Mutating a designed minibinder against a DUF192 protein

The target was a DUF192 domain-containing protein from Bacillota, or possibly one domain of it.

Target sequence: MRIINRTKAAVLADNVEVAETWVTRLRGLMFRDRLQEKHCLILKPCNSIHTCFMRFNIDVLFVGDEGEILYLLENMPPFRFSPIVRKARFIIELPAHTISLTGTSLGDRLSNLKE

Starting binder sequence: GRSLIEAAVAFAKKLSDLFAEEVGLEEFEKIDPAEIRKALAGMSEEELRELVEVHSEFMKRKLEQYREEGEISEEKYERLIEKIEELKEEFFEQ

This is the structural model for those sequences.
Amino acid sequence: MRIINRTKAAVLADNVEVAETWVTRLRGLMFRDRLQEKHCLILKPCNSIHTCFMRFNIDVLFVGDEGEILYLLENMPPFRFSPIVRKARFIIELPAHTISLTGTSLGDRLSNLKE
Amino acid sequence: GRSLIEAAVAFAKKLSDLFAEEVGLEEFEKIDPAEIRKALAGMSEEELRELVEVHSEFMKRKLEQYREEGEISEEKYERLIEKIEELKEEFFEQ
Repeated sequence: MRIINRTKAAVLADNVEVAETWVTRLRGLMFRDRLQEKHCLILKPCNSIHTCFMRFNIDVLFVGDEGEILYLLENMPPFRFSPIVRKARFIIELPAHTISLTGTSLGDRLSNLKE
Repeated sequence: GRSLIEAAVAFAKKLSDLFAEEVGLEEFEKIDPAEIRKALAGMSEEELRELVEVHSEFMKRKLEQYREEGEISEEKYERLIEKIEELKEEFFEQ
């Protein structure tokens, strides 16, 4: 499975991990050494996160029902809290700098992730 | 005595139940203690203490935003903040 920014014609990730249980959403990327290039973690359903106990920075996308990016955080350091993005249906955690390297911006549309 | 891990499981269970019952938004569900134990597995005592502090703060920030957005009343907000502190104190009394 690949996550594609259709608006920018860019691949964001080609190795996708999905956290759909309370357990996996809670643990997220905690205590991991890194997130490899082109890997991502999707938290679903989810509309807010924290980076406590993370060991590296990440990029974060808050995605709505239509695959649109509603909010984003670049290079989010450990021990921070995001706001609640009420319309977000899931969150994608990406390696730091993925947003800048792909030119990803608010309102961009991602590949259809409902299926 | 019982282990710190079991105190952390109890804290997380009571907190998840509180939110599922009192706030009721789709992301809040009642959680089987066995699943909570799996999520906390392998954490040191220091990490468990830090997790309780962090998770308490995370949930309080959610309540603050819900109050600001009108999802819960000021009275319910204050009561739930107090309940979170009580659960935290129960954990740290170990």

Every structure and binding outcome described here was computed, and none was measured by experiment.

The first mutant of the binder, E29→D/A39→G/F58→E, was predicted to bind worse than the starting design. In the original binder, loop residue E29 formed a salt bridge with target R25, A39 in helix 2 touched target V23, and F58 in helix 3 lay against target S48, I49, H50 and F81. The mutant could not be placed reliably. Putting a charge into the largely nonpolar site of F58 was one plausible cause.

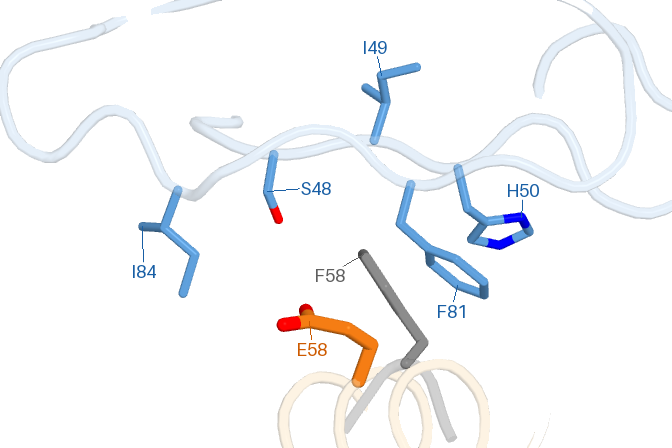
F58→E near target S48, I49, H50, F81 and I84, with the old side chain gray, the new one orange and the target blue. Each close-up shows one of several predicted models, with close polar atoms joined by dashes; only those that persist from model to model count as bonds in the text.

With E26→R/E50→L/V54→S, predicted binding stayed about where it was. In helix 3, L50 touched target F53 as the glutamate had, while the smaller S54 kept target C52 but lost H50 and F53. Loop residue R26 came near the like charge of target R89, and binder K38 gained target V23.

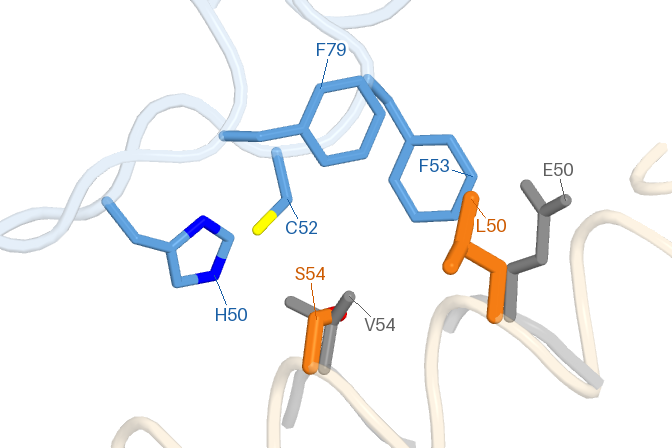
V54→S and E50→L beside target H50, C52, F53 and F79.

A39→L/E47→A/V54→A probably lost affinity, judging from the model, and gave no dependable complex. The mutations shortened two helix 3 side chains, including E47 against target F31. They also added bulk at position 39, where the backbone had been close enough to hydrogen-bond to target R27, so crowding may have contributed.

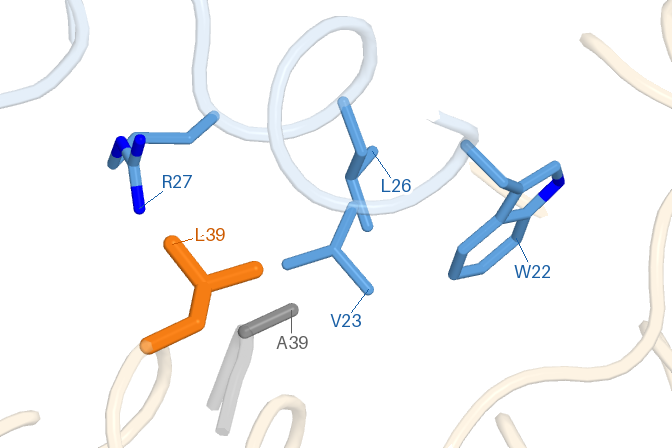
A39→L beside target W22, V23, L26 and R27.

With A39→F/M43→Y/Q65→Y, the complex was expected to form less readily, and its arrangement was uncertain. Loop residue M43 had rested on target F31, and Q65 in helix 3 had hydrogen-bonded to the backbone of target I84. Three new aromatic rings may have been too much for these sites.

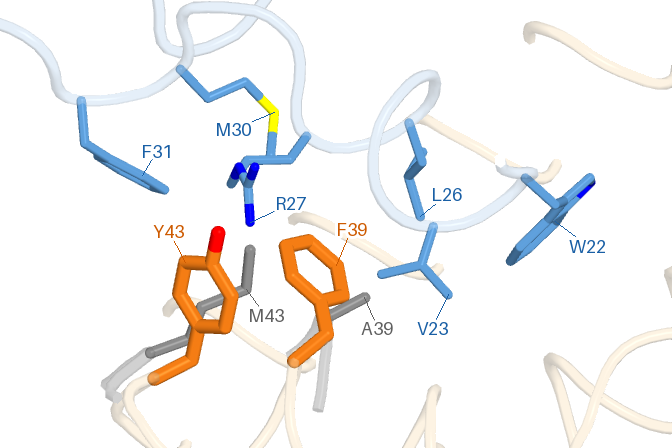
A39→F and M43→Y near target W22, V23, L26, R27, M30 and F31.

The loop mutant F28→I/I31→V showed computed binding on par with the starting design. Position 28 had no lasting target contact with either side chain. V31 still reached target W22, suggesting that a slightly shorter branched residue sufficed there.

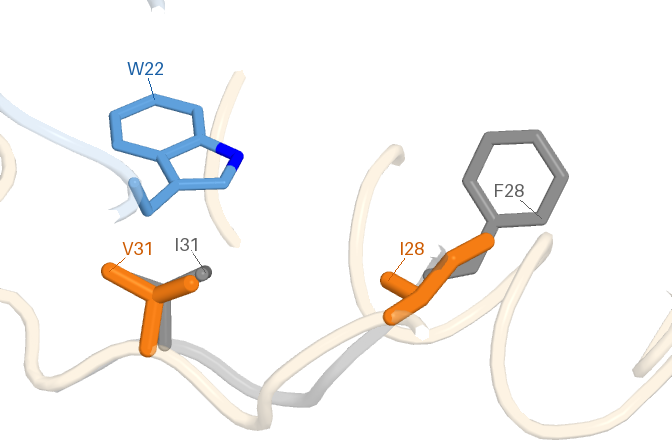
I31→V and F28→I with target W22.

According to the prediction, I31→Y/E35→Q bound worse than the starting design. I31 had lain against target W22, and E35 in helix 2 against target V23. No trustworthy structure emerged, but tyrosine may have fitted poorly where valine had been tolerated.

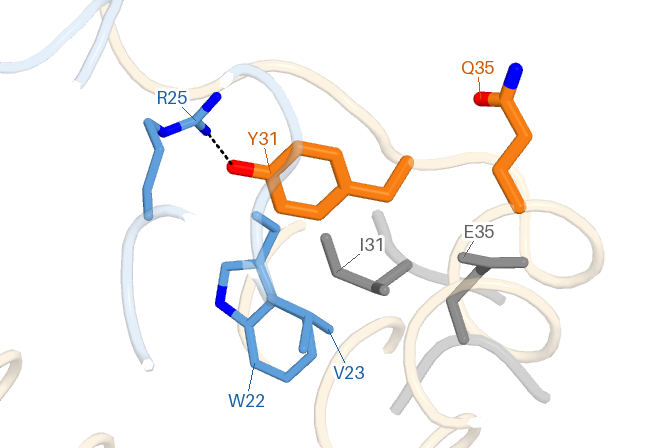
I31→Y and E35→Q near target W22, V23 and R25.

For K62→N/E69→L/E71→I, modelled binding weakened and the binder's position became uncertain. K62 in helix 3 had hydrogen-bonded to target S48 and touched target I84. E69 in the same helix and E71 in the following loop had both formed salt bridges with target R86, which nonpolar replacements could not do.

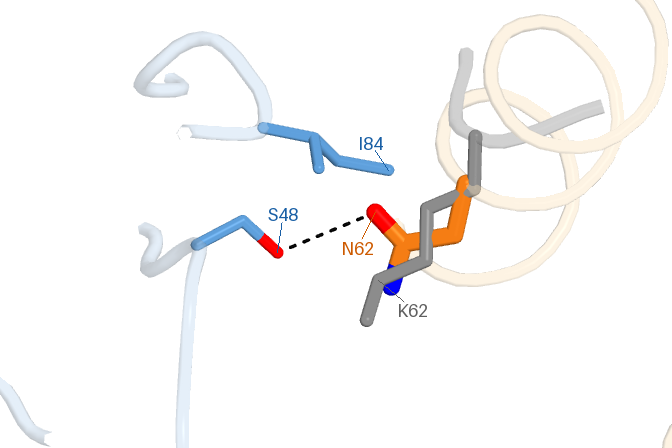
K62→N beside target S48 and I84.

The computed verdict on I31→L/L51→I/Y66→I was a probable loss of affinity. The original residues had touched target W22, F53 and I84, respectively, and the mutant had no reliable placement. Isoleucine branches close to the backbone and may have suited helix 3 positions 51 and 66 poorly, although the contacts left the cause open.

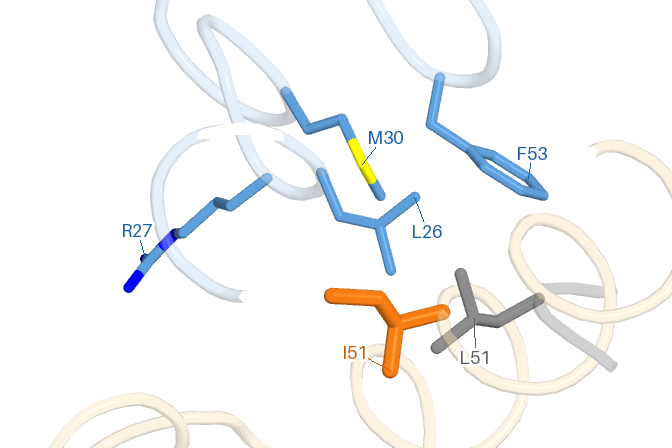
L51→I near target L26, R27, M30 and F53.

After I31→L/E35→D/V54→A, the complex was predicted to form about as readily as the original. L31 retained target W22, D35 only grazed target W22 and V23, and A54 kept just target C52. As with serine, a small residue at position 54 gave up contacts at little apparent cost.

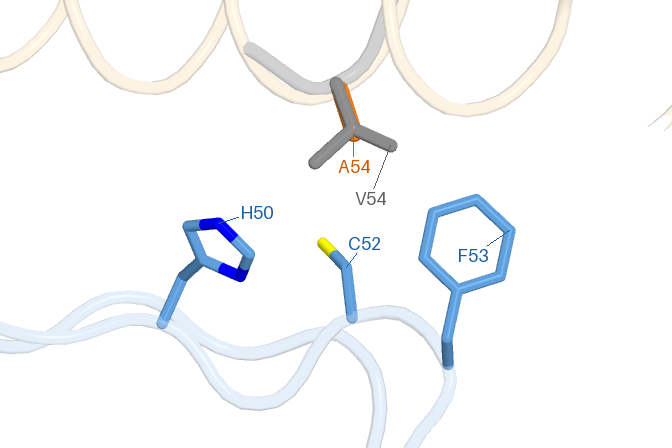
V54→A beside target H50, C52 and F53.

V52→A/F58→M/Q65→H, all in helix 3, was expected to bind much like the starting design. Position 52 stayed clear of the target, and flexible, nonpolar M58 preserved the phenylalanine's contacts. H65 touched target I84 without the backbone hydrogen bond. Binder K62 gained a hydrogen bond to target N47, while binder Y66 lost target I84 and E69 lost its salt bridge.

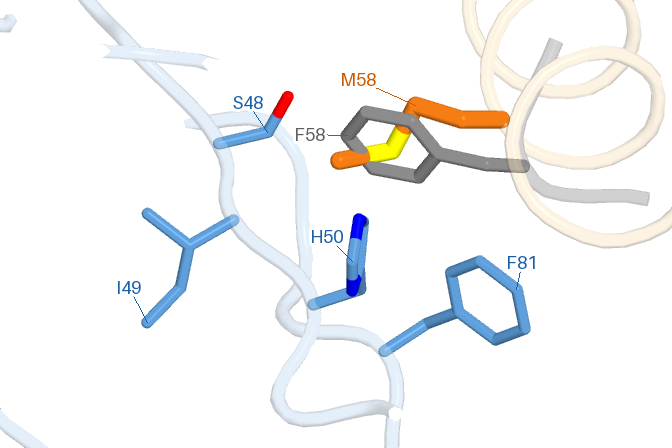
F58→M against target S48, I49, H50 and F81.

The prediction had E27→D/E47→Q binding better than the starting design. Loop residue 27, which had brushed target R25 and N47, now brushed only N47, and Q47 lay on target F31 as before. Removing a charge beside that ring may have helped, but the contacts offered no clear explanation. This mutant became the best design so far, and both mutations were carried forward.

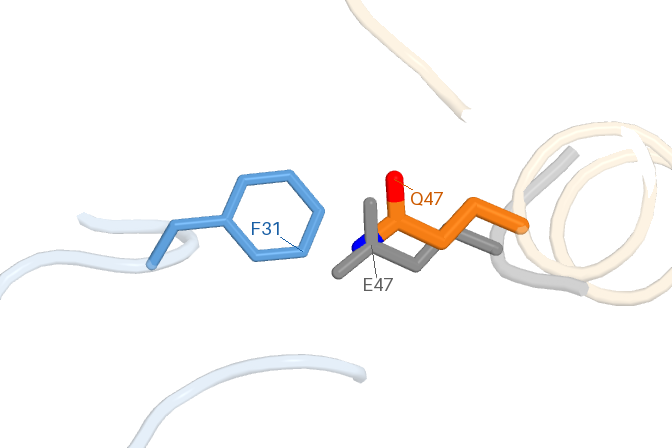
E47→Q beside target F31.

When it came to E35→D/F58→H/E69→Q, predicted binding fell below that of the best design so far. D35 still touched target V23, but the more polar H58 lost target S48, and neutral Q69 met target R86 without a salt bridge. Either loss could have mattered.

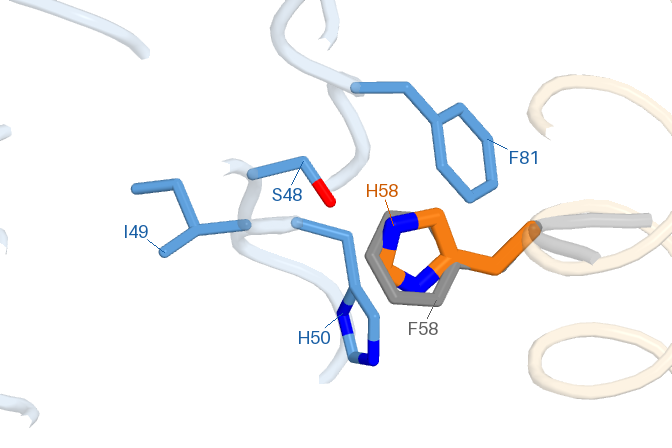
F58→H near target S48, I49, H50 and F81.

For F58→L/Q65→Y/Y66→D, the model indicated a large loss of affinity and produced no dependable complex. The mutations shortened the side chain at 58, replaced the amide that bonded to the backbone of target I84, and removed a ring lying on target I84 and R86. Disturbing so much of helix 3 together may have unseated it.

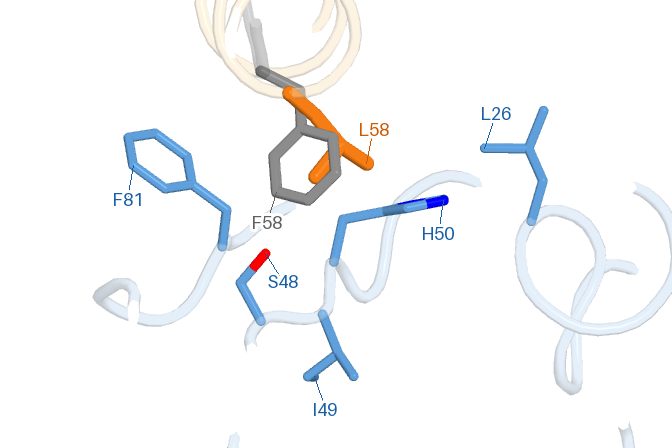
F58→L near target L26, S48, I49, H50 and F81.

With M43→F/E50→D/E71→D, the modelled complex formed about as readily as that of the best design so far. F43 kept target F31, and D50 kept target F53. D71 packed less against target R86 but preserved the salt bridge, suggesting that the shorter acid was adequate.

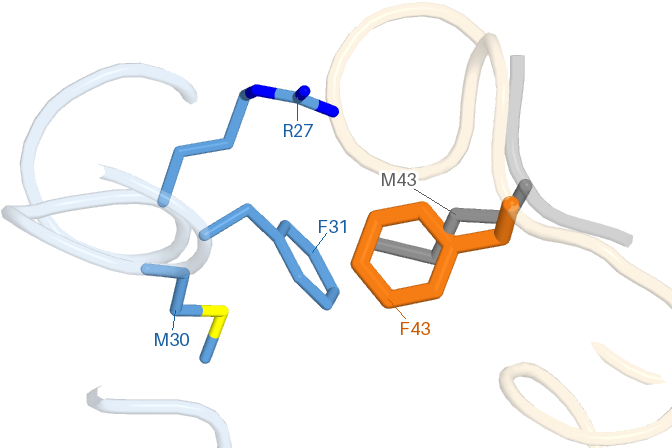
M43→F beside target R27, M30 and F31.

A39→G/E50→A/E71→D was predicted to bind far more strongly than the best design so far. G39 gave up the hydrogen bond to target R27 and hardly touched the target, A50 met both target F31 and F53, and D71 kept its salt bridge. Binder A12 in helix 1 gained target W22, and I36 and L40 gained target V23. Binder M43 lost target F31, L51 lost F53, and K62 lost its bond to S48.

The smaller residues may have let the binder settle differently around the target helix, though no mutation was isolated and G39 had also appeared in the first mutant. All three were carried forward.

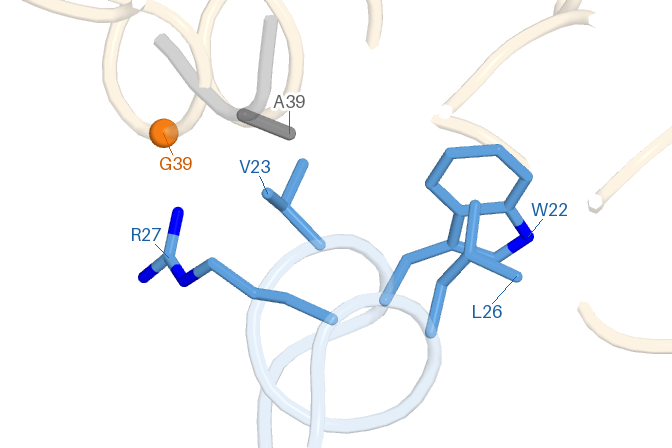
A39→G beside target W22, V23, L26 and R27.

According to the prediction, I31→M/I36→F/K62→M bound far worse than the best design so far. M31 lost target W22, while F36 in helix 2 retained target W22 and V23, and M62 retained target I84. Binder E35 gained target T21, but A12 and L40 lost their new contacts. The bulky ring may have held the target helix away from them.

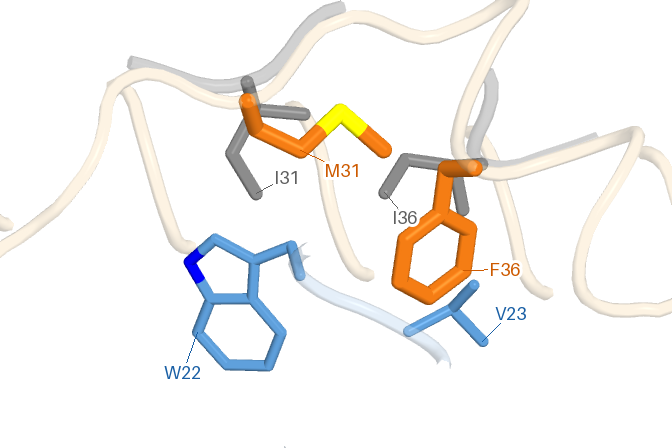
I36→F and I31→M beside target W22 and V23.

With I31→V/F58→M/K62→R, predicted binding improved. V31 kept target W22, and M58 kept target I49, H50 and F81 but not S48. R62 stayed on target I84 and added hydrogen bonds to target N47 and S48. Binder F28 gained target P45 and C46, while E29 lost its salt bridge. Since V31 and M58 had appeared in neutral mutants, arginine's reach and multiple donors were a likely, though unproven, source of the gain. All three mutations were kept.

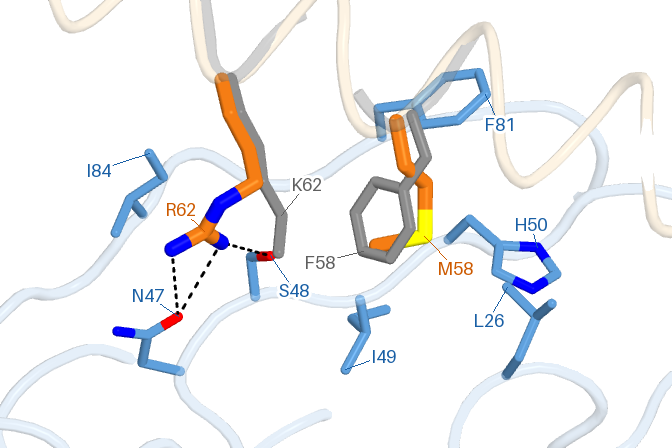
F58→M and K62→R near target L26, N47, S48, I49, H50, F81 and I84.

D27→E/F28→I probably made no real difference to computed affinity and was not kept. I28 lost the phenylalanine's contacts with target P45 and C46 and its backbone bond to target R25. E27, unlike the aspartate, hydrogen-bonded to target N47 and paired with target R86, and binder E29 regained its salt bridge. These changes may have cancelled.

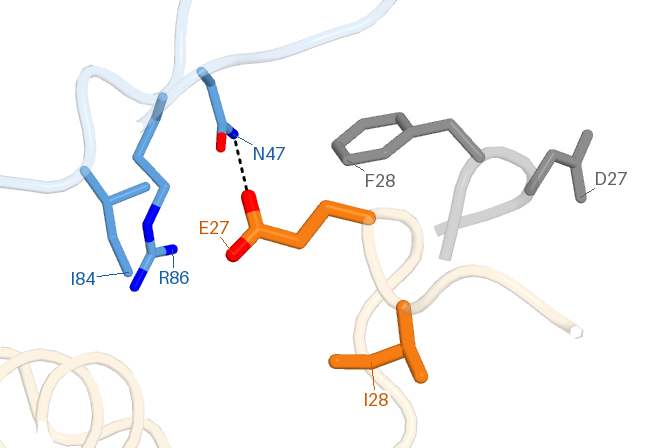
F28→I and D27→E near target N47, I84 and R86, with the old binder overlaid on the new pose.

With A8→F/E29→L/A41→E, the complex was expected to form more readily than that of the best design so far. F8 reached from helix 1 to target W22, which the alanine had not steadily touched. Position 29 went from grazing W22 to bonding with it through the backbone, while loop residue 41 stayed out of contact. Binder E26 gained a hydrogen bond to target N47, M58 regained target S48, and Y66 lost target I84. Fuller enclosure of the tryptophan plausibly explained the gain, and all three mutations were kept.

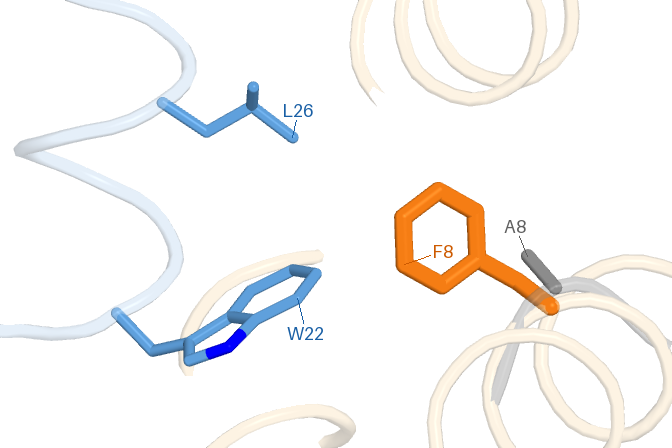
A8→F beside target W22 and L26.

This last mutant was the best design overall, with a confidently modelled interface and far stronger predicted binding than the starting design.

Final binder sequence: GRSLIEAFVAFAKKLSDLFAEEVGLEDFLKVDPAEIRKGLEGMSEEQLRALVEVHSEMMKRRLEQYREEGDISEEKYERLIEKIEELKEEFFEQ

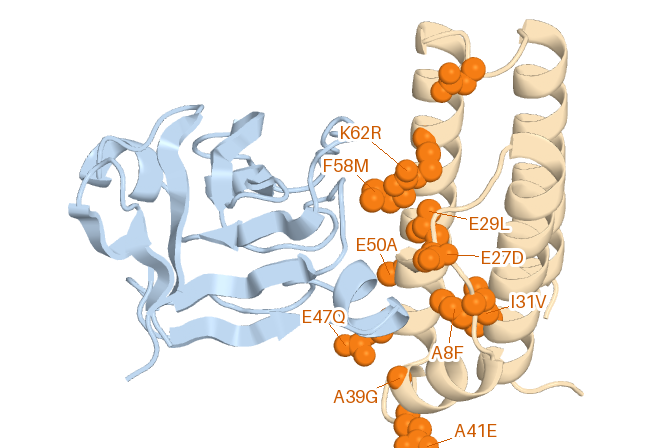
The final complex, with the target pale blue, the binder pale orange and side chains differing from the start as orange spheres.

Taken together, the predictions favored nonpolar side chains around target W22 and V23, supplied by binder F8, A12, V31, I36 and L40, with L51 against target L26. They favored a small residue at binder position 39 and the uncharged Q47 and A50 beside target F31 and F53. The target surface of I49, H50 and F81 suited methionine or phenylalanine at binder position 58. Nearby polar groups were matched by binder R62 at target N47 and S48, Q65 at the I84 backbone, and acids at 69 and 71 facing target R86.

The predictions disfavored mutants with bulky residues at binder positions 36 or 39, tyrosine or methionine at 31, glutamate, histidine or leucine at 58, or neither acid at 69 and 71. Because mutations always came in groups, each of these preferences remained an inference.